# Mutating a minibinder against a YbhB/YbcL family protein

The surface this binder covered was a patch of aromatic side chains and short stretches of strand, bordered by loops that offered a leucine, backbone hydrogen-bonding groups and a few charges. It belonged to a YbhB/YbcL family Raf kinase inhibitor-like protein from Alphaproteobacteria.

The target sequence: MRWTGKPRDSGGCHHAAMSDAFGDNEAVPVKFTKDGYNTSPPFSWGGLPDGTRELALVFEGVTPATHEPWVHWLVYKIPADAEDLPSGFKHAREPEEPMHVLQGSNGLGNVGYDGPSGTVGRTYRYRIRLFALDRAMDLEPGLDWKTFERAIKGHVLDQAELHARYERPG

The starting minibinder, 72 residues long: MTEEEKLKFFRKVAKKLLKLRKKRDEKHSKGEKHEAKIYKNYADYLDGILADALSETKDEEVKKEIEKVLNQ

Predicted structure:
Amino acid sequence: MRWTGKPRDSGGCHHAAMSDAFGDNEAVPVKFTKDGYNTSPPFSWGGLPDGTRELALVFEGVTPATHEPWVHWLVYKIPADAEDLPSGFKHAREPEEPMHVLQGSNGLGNVGYDGPSGTVGRTYRYRIRLFALDRAMDLEPGLDWKTFERAIKGHVLDQAELHARYERPG
Amino acid sequence: MTEEEKLKFFRKVAKKLLKLRKKRDEKHSKGEKHEAKIYKNYADYLDGILADALSETKDEEVKKEIEKVLNQ
Repeated sequence: MRWTGKPRDSGGCHHAAMSDAFGDNEAVPVKFTKDGYNTSPPFSWGGLPDGTRELALVFEGVTPATHEPWVHWLVYKIPADAEDLPSGFKHAREPEEPMHVLQGSNGLGNVGYDGPSGTVGRTYRYRIRLFALDRAMDLEPGLDWKTFERAIKGHVLDQAELHARYERPG
Repeated sequence: MTEEEKLKFFRKVAKKLLKLRKKRDEKHSKGEKHEAKIYKNYADYLDGILADALSETKDEEVKKEIEKVLNQ
């Protein structure tokens, strides 16, 4: 994932968010999907904007035909001093493991991660967005994306994106 | 979490699926085959997601109610 608020860095370097599990525009490994263990993937990042107090992440299906993304995972209240988000969060509103965060509701209404699936033999695309927030948000766990998005409006210092794909094996 | 909450969310997904299929058909009838394919692909995406979610639920009444929605 790359931050969008600083188009030119000294020396041409870009700070990015990434995953140890897959590279940008690469396939999501099966263990993080409904065809495997449905485990949330790991993410890491660097170069947060000055003033970042909290982070949030959304894992969404790319849908050019709608205004609203299909949400696979919403996680927020990630500490600003964290450099990664470990894999393996369970369905819970406020998990303590592997890290203390809040999770939102996804497109199926579950609180937490539900990984890629879809129709066999088709490639679907996903976007992971990481938000750097200018304050600690006082939000309840279990928010849906629409409610969460409204709540953080005006507080996003920058965002980074990571893209992925998945084709369910036939 | 509850079966009633699951049914509420599954209905929302099923209704969205029907809207996408309607948009697919409207675009196809206008000769807009590229856009029809986009709606088809997203409808198929949701169809697969909903099928997986239904296969994981044990409540046959939830499955019957969603089938009624999809067949209207």

All structures and binding effects described here came from computational prediction, not from laboratory measurement. Each trial mutated the baseline, meaning the best design so far, and only an improvement replaced it.

## Trial 1: Y to H at position 45

Y45, on the binder's second helix, lay against the target's W70, Y124 and Y126 and hydrogen-bonded to H72. The takeaway for histidine: predicted binding deteriorated sharply. The variant had no reliable placement on the target. The smaller ring probably could not both fill this aromatic site and reach H72.

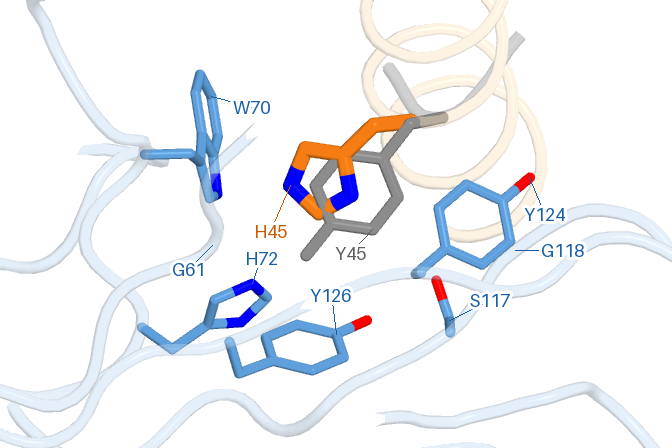
Y to H at position 45, with the old side chain gray, the new one orange and target residues, including W70, H72 and Y124, blue. Each close-up shows one of several predicted models, with close polar atoms joined by dashes; the description keeps to bonds found in a majority of the models.

## Trial 2: K to R at position 16

K16, on the binder's first helix, grazed the target's E68. Computationally, the binder carrying arginine bound comparably to the baseline, so lysine stayed. R16 hydrogen-bonded to the backbone of E68, but exchanging one long, positive side chain for another apparently added little.

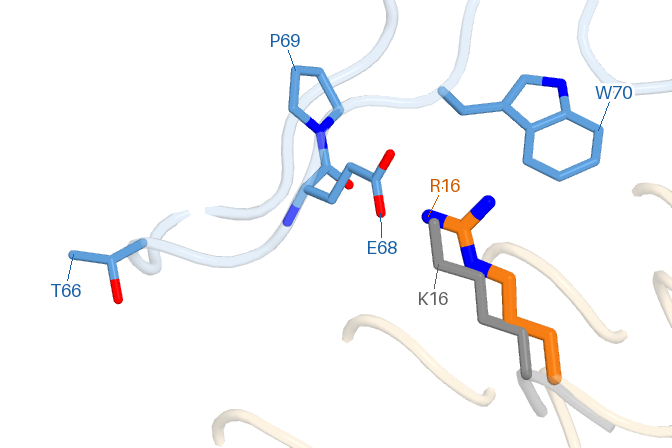
K to R at position 16, near the target's E68 and W70.

## Trial 3: D to N at position 44 and A to Y at position 53

The binder's D44 contacted the target's T119 and formed a salt bridge with R122, while A53 touched the target's L108. Introducing both mutations was predicted to lower binding greatly, and no dependable complex emerged. Tyrosine may have crowded L108, but its effect could not be separated from the asparagine's.

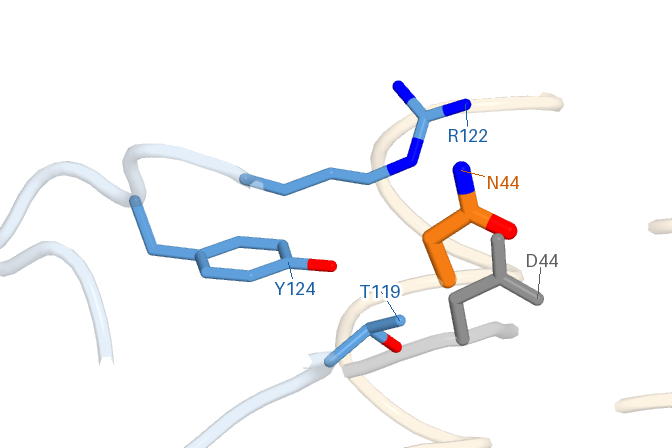
D to N at position 44, with the target's T119, R122 and Y124.

## Trial 4: Y to K at position 39

The binder's Y39 rested on A65 in a target loop. Engineered into the baseline, lysine loosened modelled binding severely and left the binder's position uncertain. A flexible, charged chain was probably a poor substitute for a broad ring over alanine's methyl group.

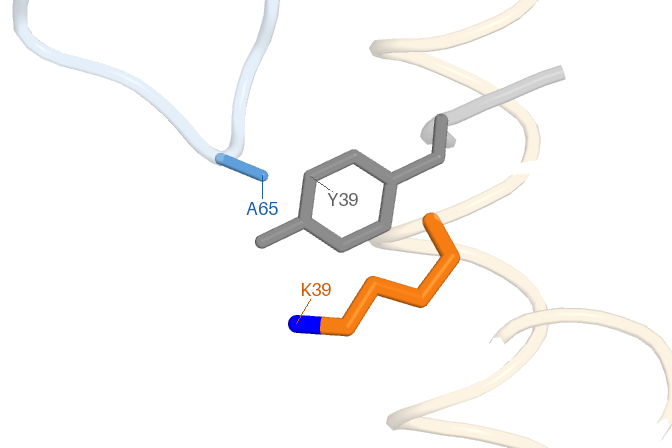
Y to K at position 39, beside the target's A65.

## Trial 5: D to S at position 44

The binder's D44 still paired with the target's R122 and made a backbone hydrogen bond with T119. The predicted affinity conferred by serine exceeded that of the baseline, and the mutation was carried forward.

S44 kept the backbone bond and hydrogen-bonded to the target's R122 and Y124. Nearby, the binder's Y42 and Y45 found new contacts, while its I49 and A53 left the target's L108. A small polar side chain may have let the helix settle more favorably, outweighing the lost salt bridge.

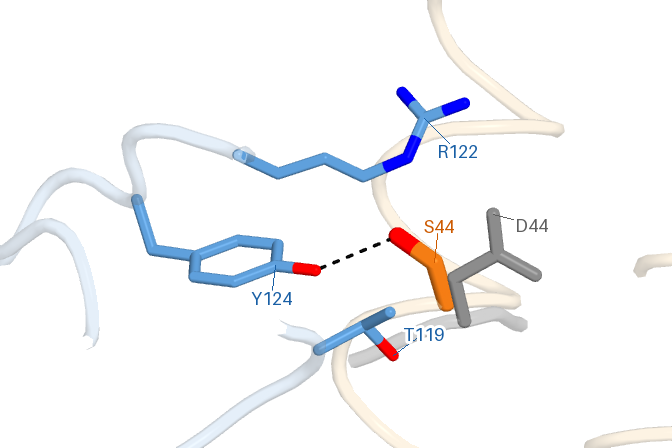
D to S at position 44, among the target's T119, R122 and Y124.

## Trial 6: Y to L at position 39 and K to Q at position 40

In the new baseline, Y39 touched the target's H67, and K40 sat against the target's similarly positive R122. The takeaway for this pair: computed binding deteriorated badly, with no credible bound arrangement. Removing a charge repulsion would ordinarily help, so the lost ring was the likelier cause, in keeping with trial 4.

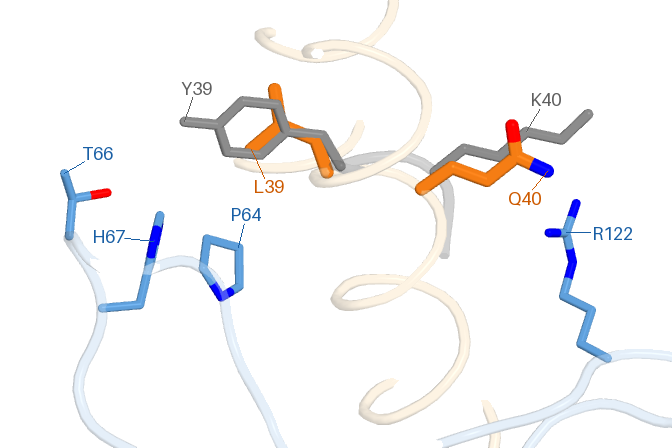
Y to L at position 39 and K to Q at position 40, overlaid on the earlier pose near the target's H67 and R122.

## Trial 7: Y to D at position 42

The binder's Y42 lay along the target's T63, P64 and H67. Computationally, the aspartate variant bound very unfavorably compared with the baseline and could not be placed with confidence. In this design, the ring seemed necessary for holding that loop.

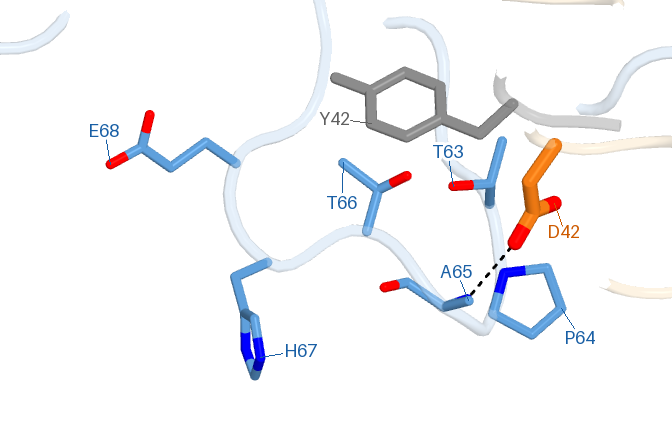
Y to D at position 42, alongside the target's loop from T63 to E68.

## Trial 8: Y to L at position 45 and I to Q at position 49

The binder's Y45 filled the aromatic site, and I49, a helical turn away, also leaned on the target's W70. Introducing leucine and glutamine was predicted to lower binding steeply. No trustworthy pose resulted. Losing the ring and its hydrogen bond, making position 49 polar, or both could have been responsible.

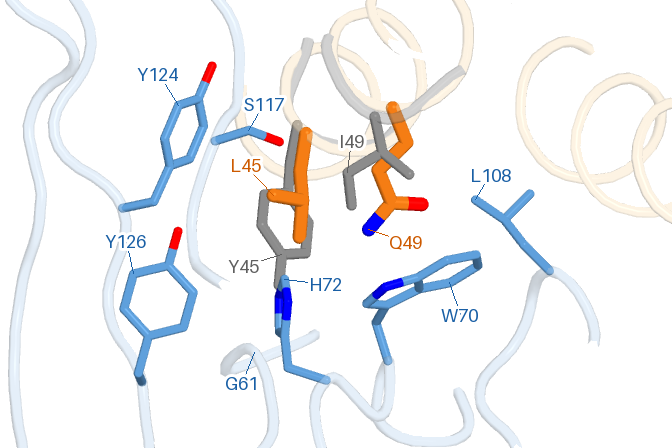
Y to L at position 45 and I to Q at position 49, overlaid on the earlier pose near the target's W70, H72 and Y124.

## Trial 9: Y to D at position 42 and E to M at position 56

The binder's Y42 covered the target's loop around P64, and E56 formed a salt bridge with the target's K34. Engineered into the baseline, these mutations loosened predicted binding drastically, leaving the interface unresolved. Aspartate alone had done likewise, so this revealed little about methionine.

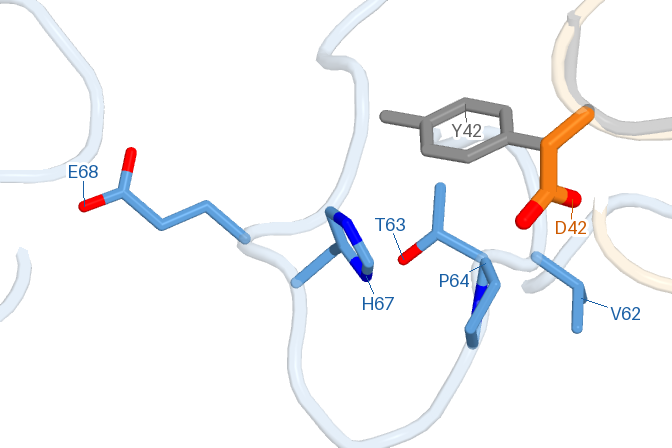
Y to D at position 42, overlaid on the earlier pose beside the target's T63, P64 and H67.

## Trial 10: L to H at position 20 and I to S at position 49

The binder's L20 only brushed the target's H67, whereas I49 pressed against the target's W70. The computed affinity of the double mutant trailed the baseline's by a wide margin, and its docking was uncertain. Lost hydrophobic contact with W70 was a plausible cause, though histidine might also have disturbed the binder's own fold.

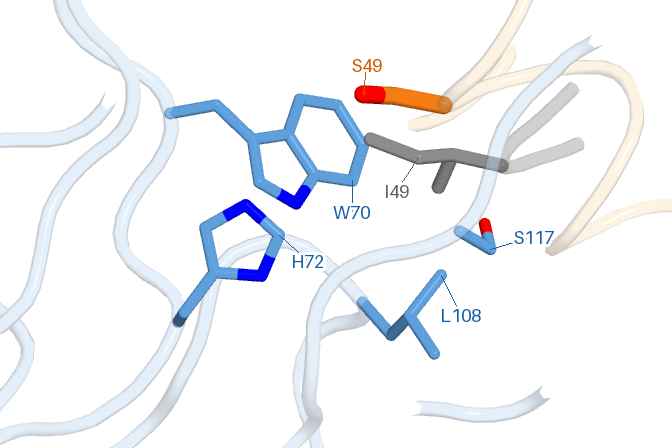
I to S at position 49, with the target's W70, H72 and L108.

## Trial 11: N to Y at position 41

The binder's N41 hydrogen-bonded to the target's R122. The takeaway for tyrosine: predicted binding improved, and Y41 joined S44 in the baseline. Its ring lay against the target's Y124, and it hydrogen-bonded to the backbone of R125. Gripping a strand probably gave firmer support than holding a flexible arginine.

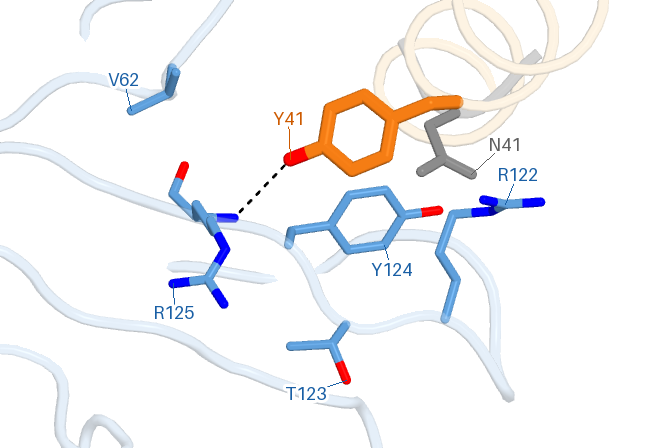
N to Y at position 41, near the target's R122, Y124 and R125.

## Trial 12: I to D at position 49

The binder's I49 still rested on the target's W70. Computationally, the binder carrying aspartate bound far less favorably than the baseline, without a convincing pose. Placing a charge against tryptophan likely cost both hydration and hydrophobic contact, consistent with the earlier double mutants that made this position polar.

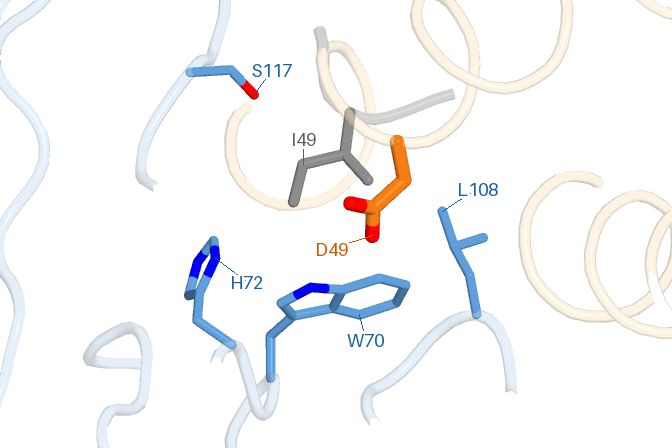
I to D at position 49, overlaid on the earlier pose beside the target's W70 and L108.

## Trial 13: Y to D at position 42

The binder's Y42, now next to Y41, touched the target's T63 and P64. Introducing aspartate was predicted to raise binding, and D42 was kept. It nestled against the target's T63 and A65 and hydrogen-bonded to the backbone of A65 and T66, a natural role for a carboxylate beside a loop.

The same mutation had caused a large predicted loss in trial 7, and only Y41 distinguished the two variants. Presumably that tyrosine now anchored the region, freeing position 42 to exchange packing for hydrogen bonds.

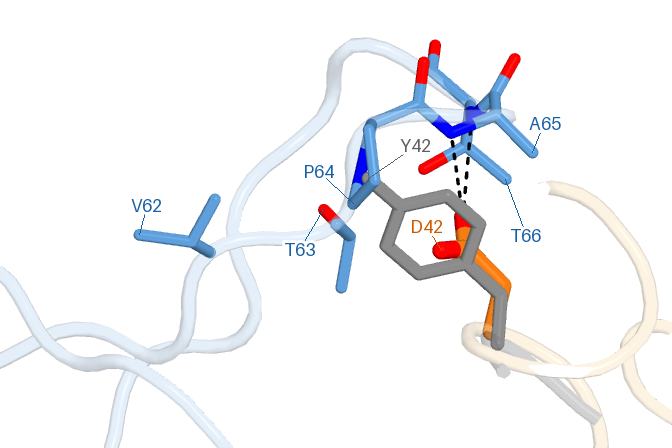
Y to D at position 42, with the target's T63, A65 and T66.

## Trial 14: F to M at position 10 and G to H at position 48

The binder's F10 sat on the target's L108, and G48 scarcely reached the target's S117, G118 and T119. Engineered into the baseline, the two mutations tightened modelled binding, and both were retained.

H48 hydrogen-bonded to S117 and fitted against G118 and Y124, while M10 only skimmed L108. The binder's Y41 and D42 gained hydrogen bonds, although S44 lost its bond to the target's T119. Histidine plausibly filled space that glycine had left empty, but neither mutation was tested alone.

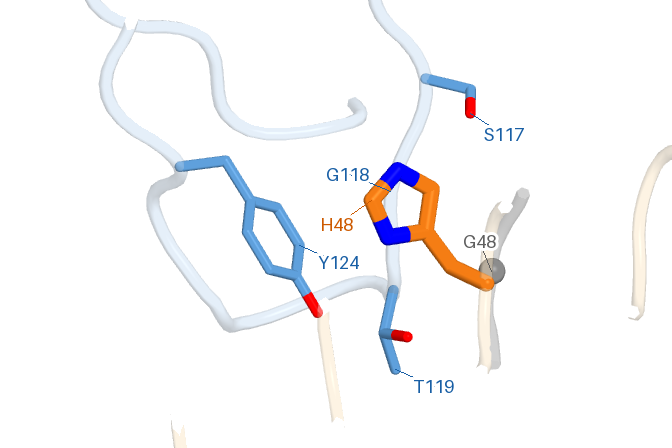
G to H at position 48, beside the target's S117, G118 and Y124.

## Trial 15: F to E at position 9

The binder's F9 covered the target's L108 and G109. The predicted affinity conferred by glutamate fell far below the baseline's. E9 still touched L108 but lost G109, and the hydrogen bonds just gained by the binder's Y41 and D42 disappeared. This uncharged patch probably suited a flat, hydrophobic ring better than a carboxylate.

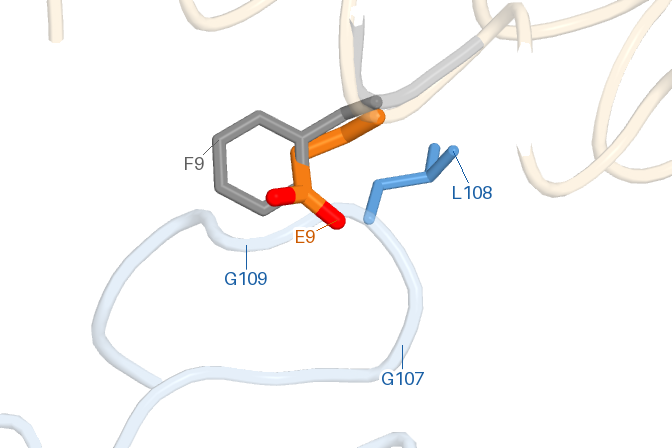
F to E at position 9, with the target's G107, L108 and G109.

## Trial 16: M to W at position 10 and S to L at position 44

The binder's M10 made glancing contact with the target's L108, while S44 touched the target's R122 and hydrogen-bonded to Y124. The takeaway for these mutations: predicted binding deteriorated greatly.

W10 hardly engaged L108 either, and the binder's A53 lost contact with it. L44 kept a backbone bond to Y124 but lacked serine's side-chain bond. That loss and leucine's bulk may have mattered, though tryptophan could have contributed too.

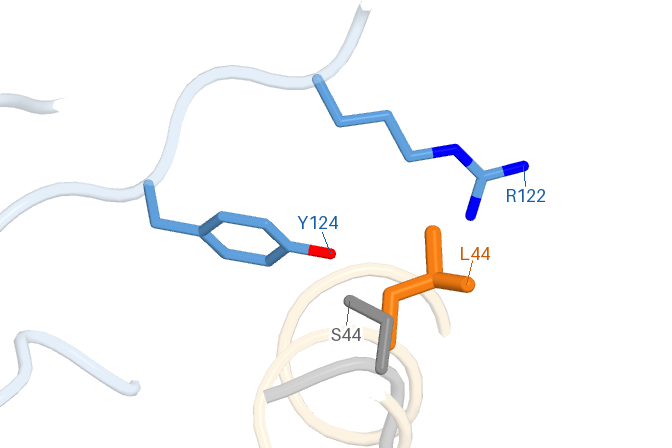
S to L at position 44, near the target's R122 and Y124.

## The resulting design

The best design came from trial 14 and was predicted to bind far better than the start. It carried F to M at position 10, N to Y at 41, Y to D at 42, D to S at 44 and G to H at 48.

Its sequence: MTEEEKLKFMRKVAKKLLKLRKKRDEKHSKGEKHEAKIYKYDASYLDHILADALSETKDEEVKKEIEKVLNQ

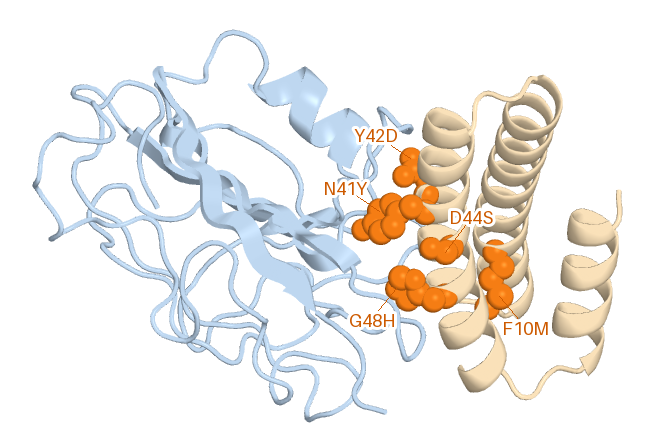
The final complex, with the target pale blue, the binder pale orange and side chains that differ from the start as orange spheres.

## What this target wants from a binder

The predictions favored an interface carried mainly by the binder's second helix, with tyrosine at 45 in the aromatic site and hydrophobic isoleucine at 49 against the target's W70. Around these, they favored tyrosine at 41 to reach the target's Y124, a small hydrogen-bonding serine at 44, and aspartate at 42 once Y41 was present. Histidine at 48 was favored together with methionine at 10. Aromatic rings at 9 and 39 appeared to suit the target's flanking loops.

The predictions argued against charged replacements at 9, 39 and 49, smaller side chains at 45, and removing the ring at 42 without one at 41. Bulk at 44 or 53 also looked risky, though that evidence came only from double mutants.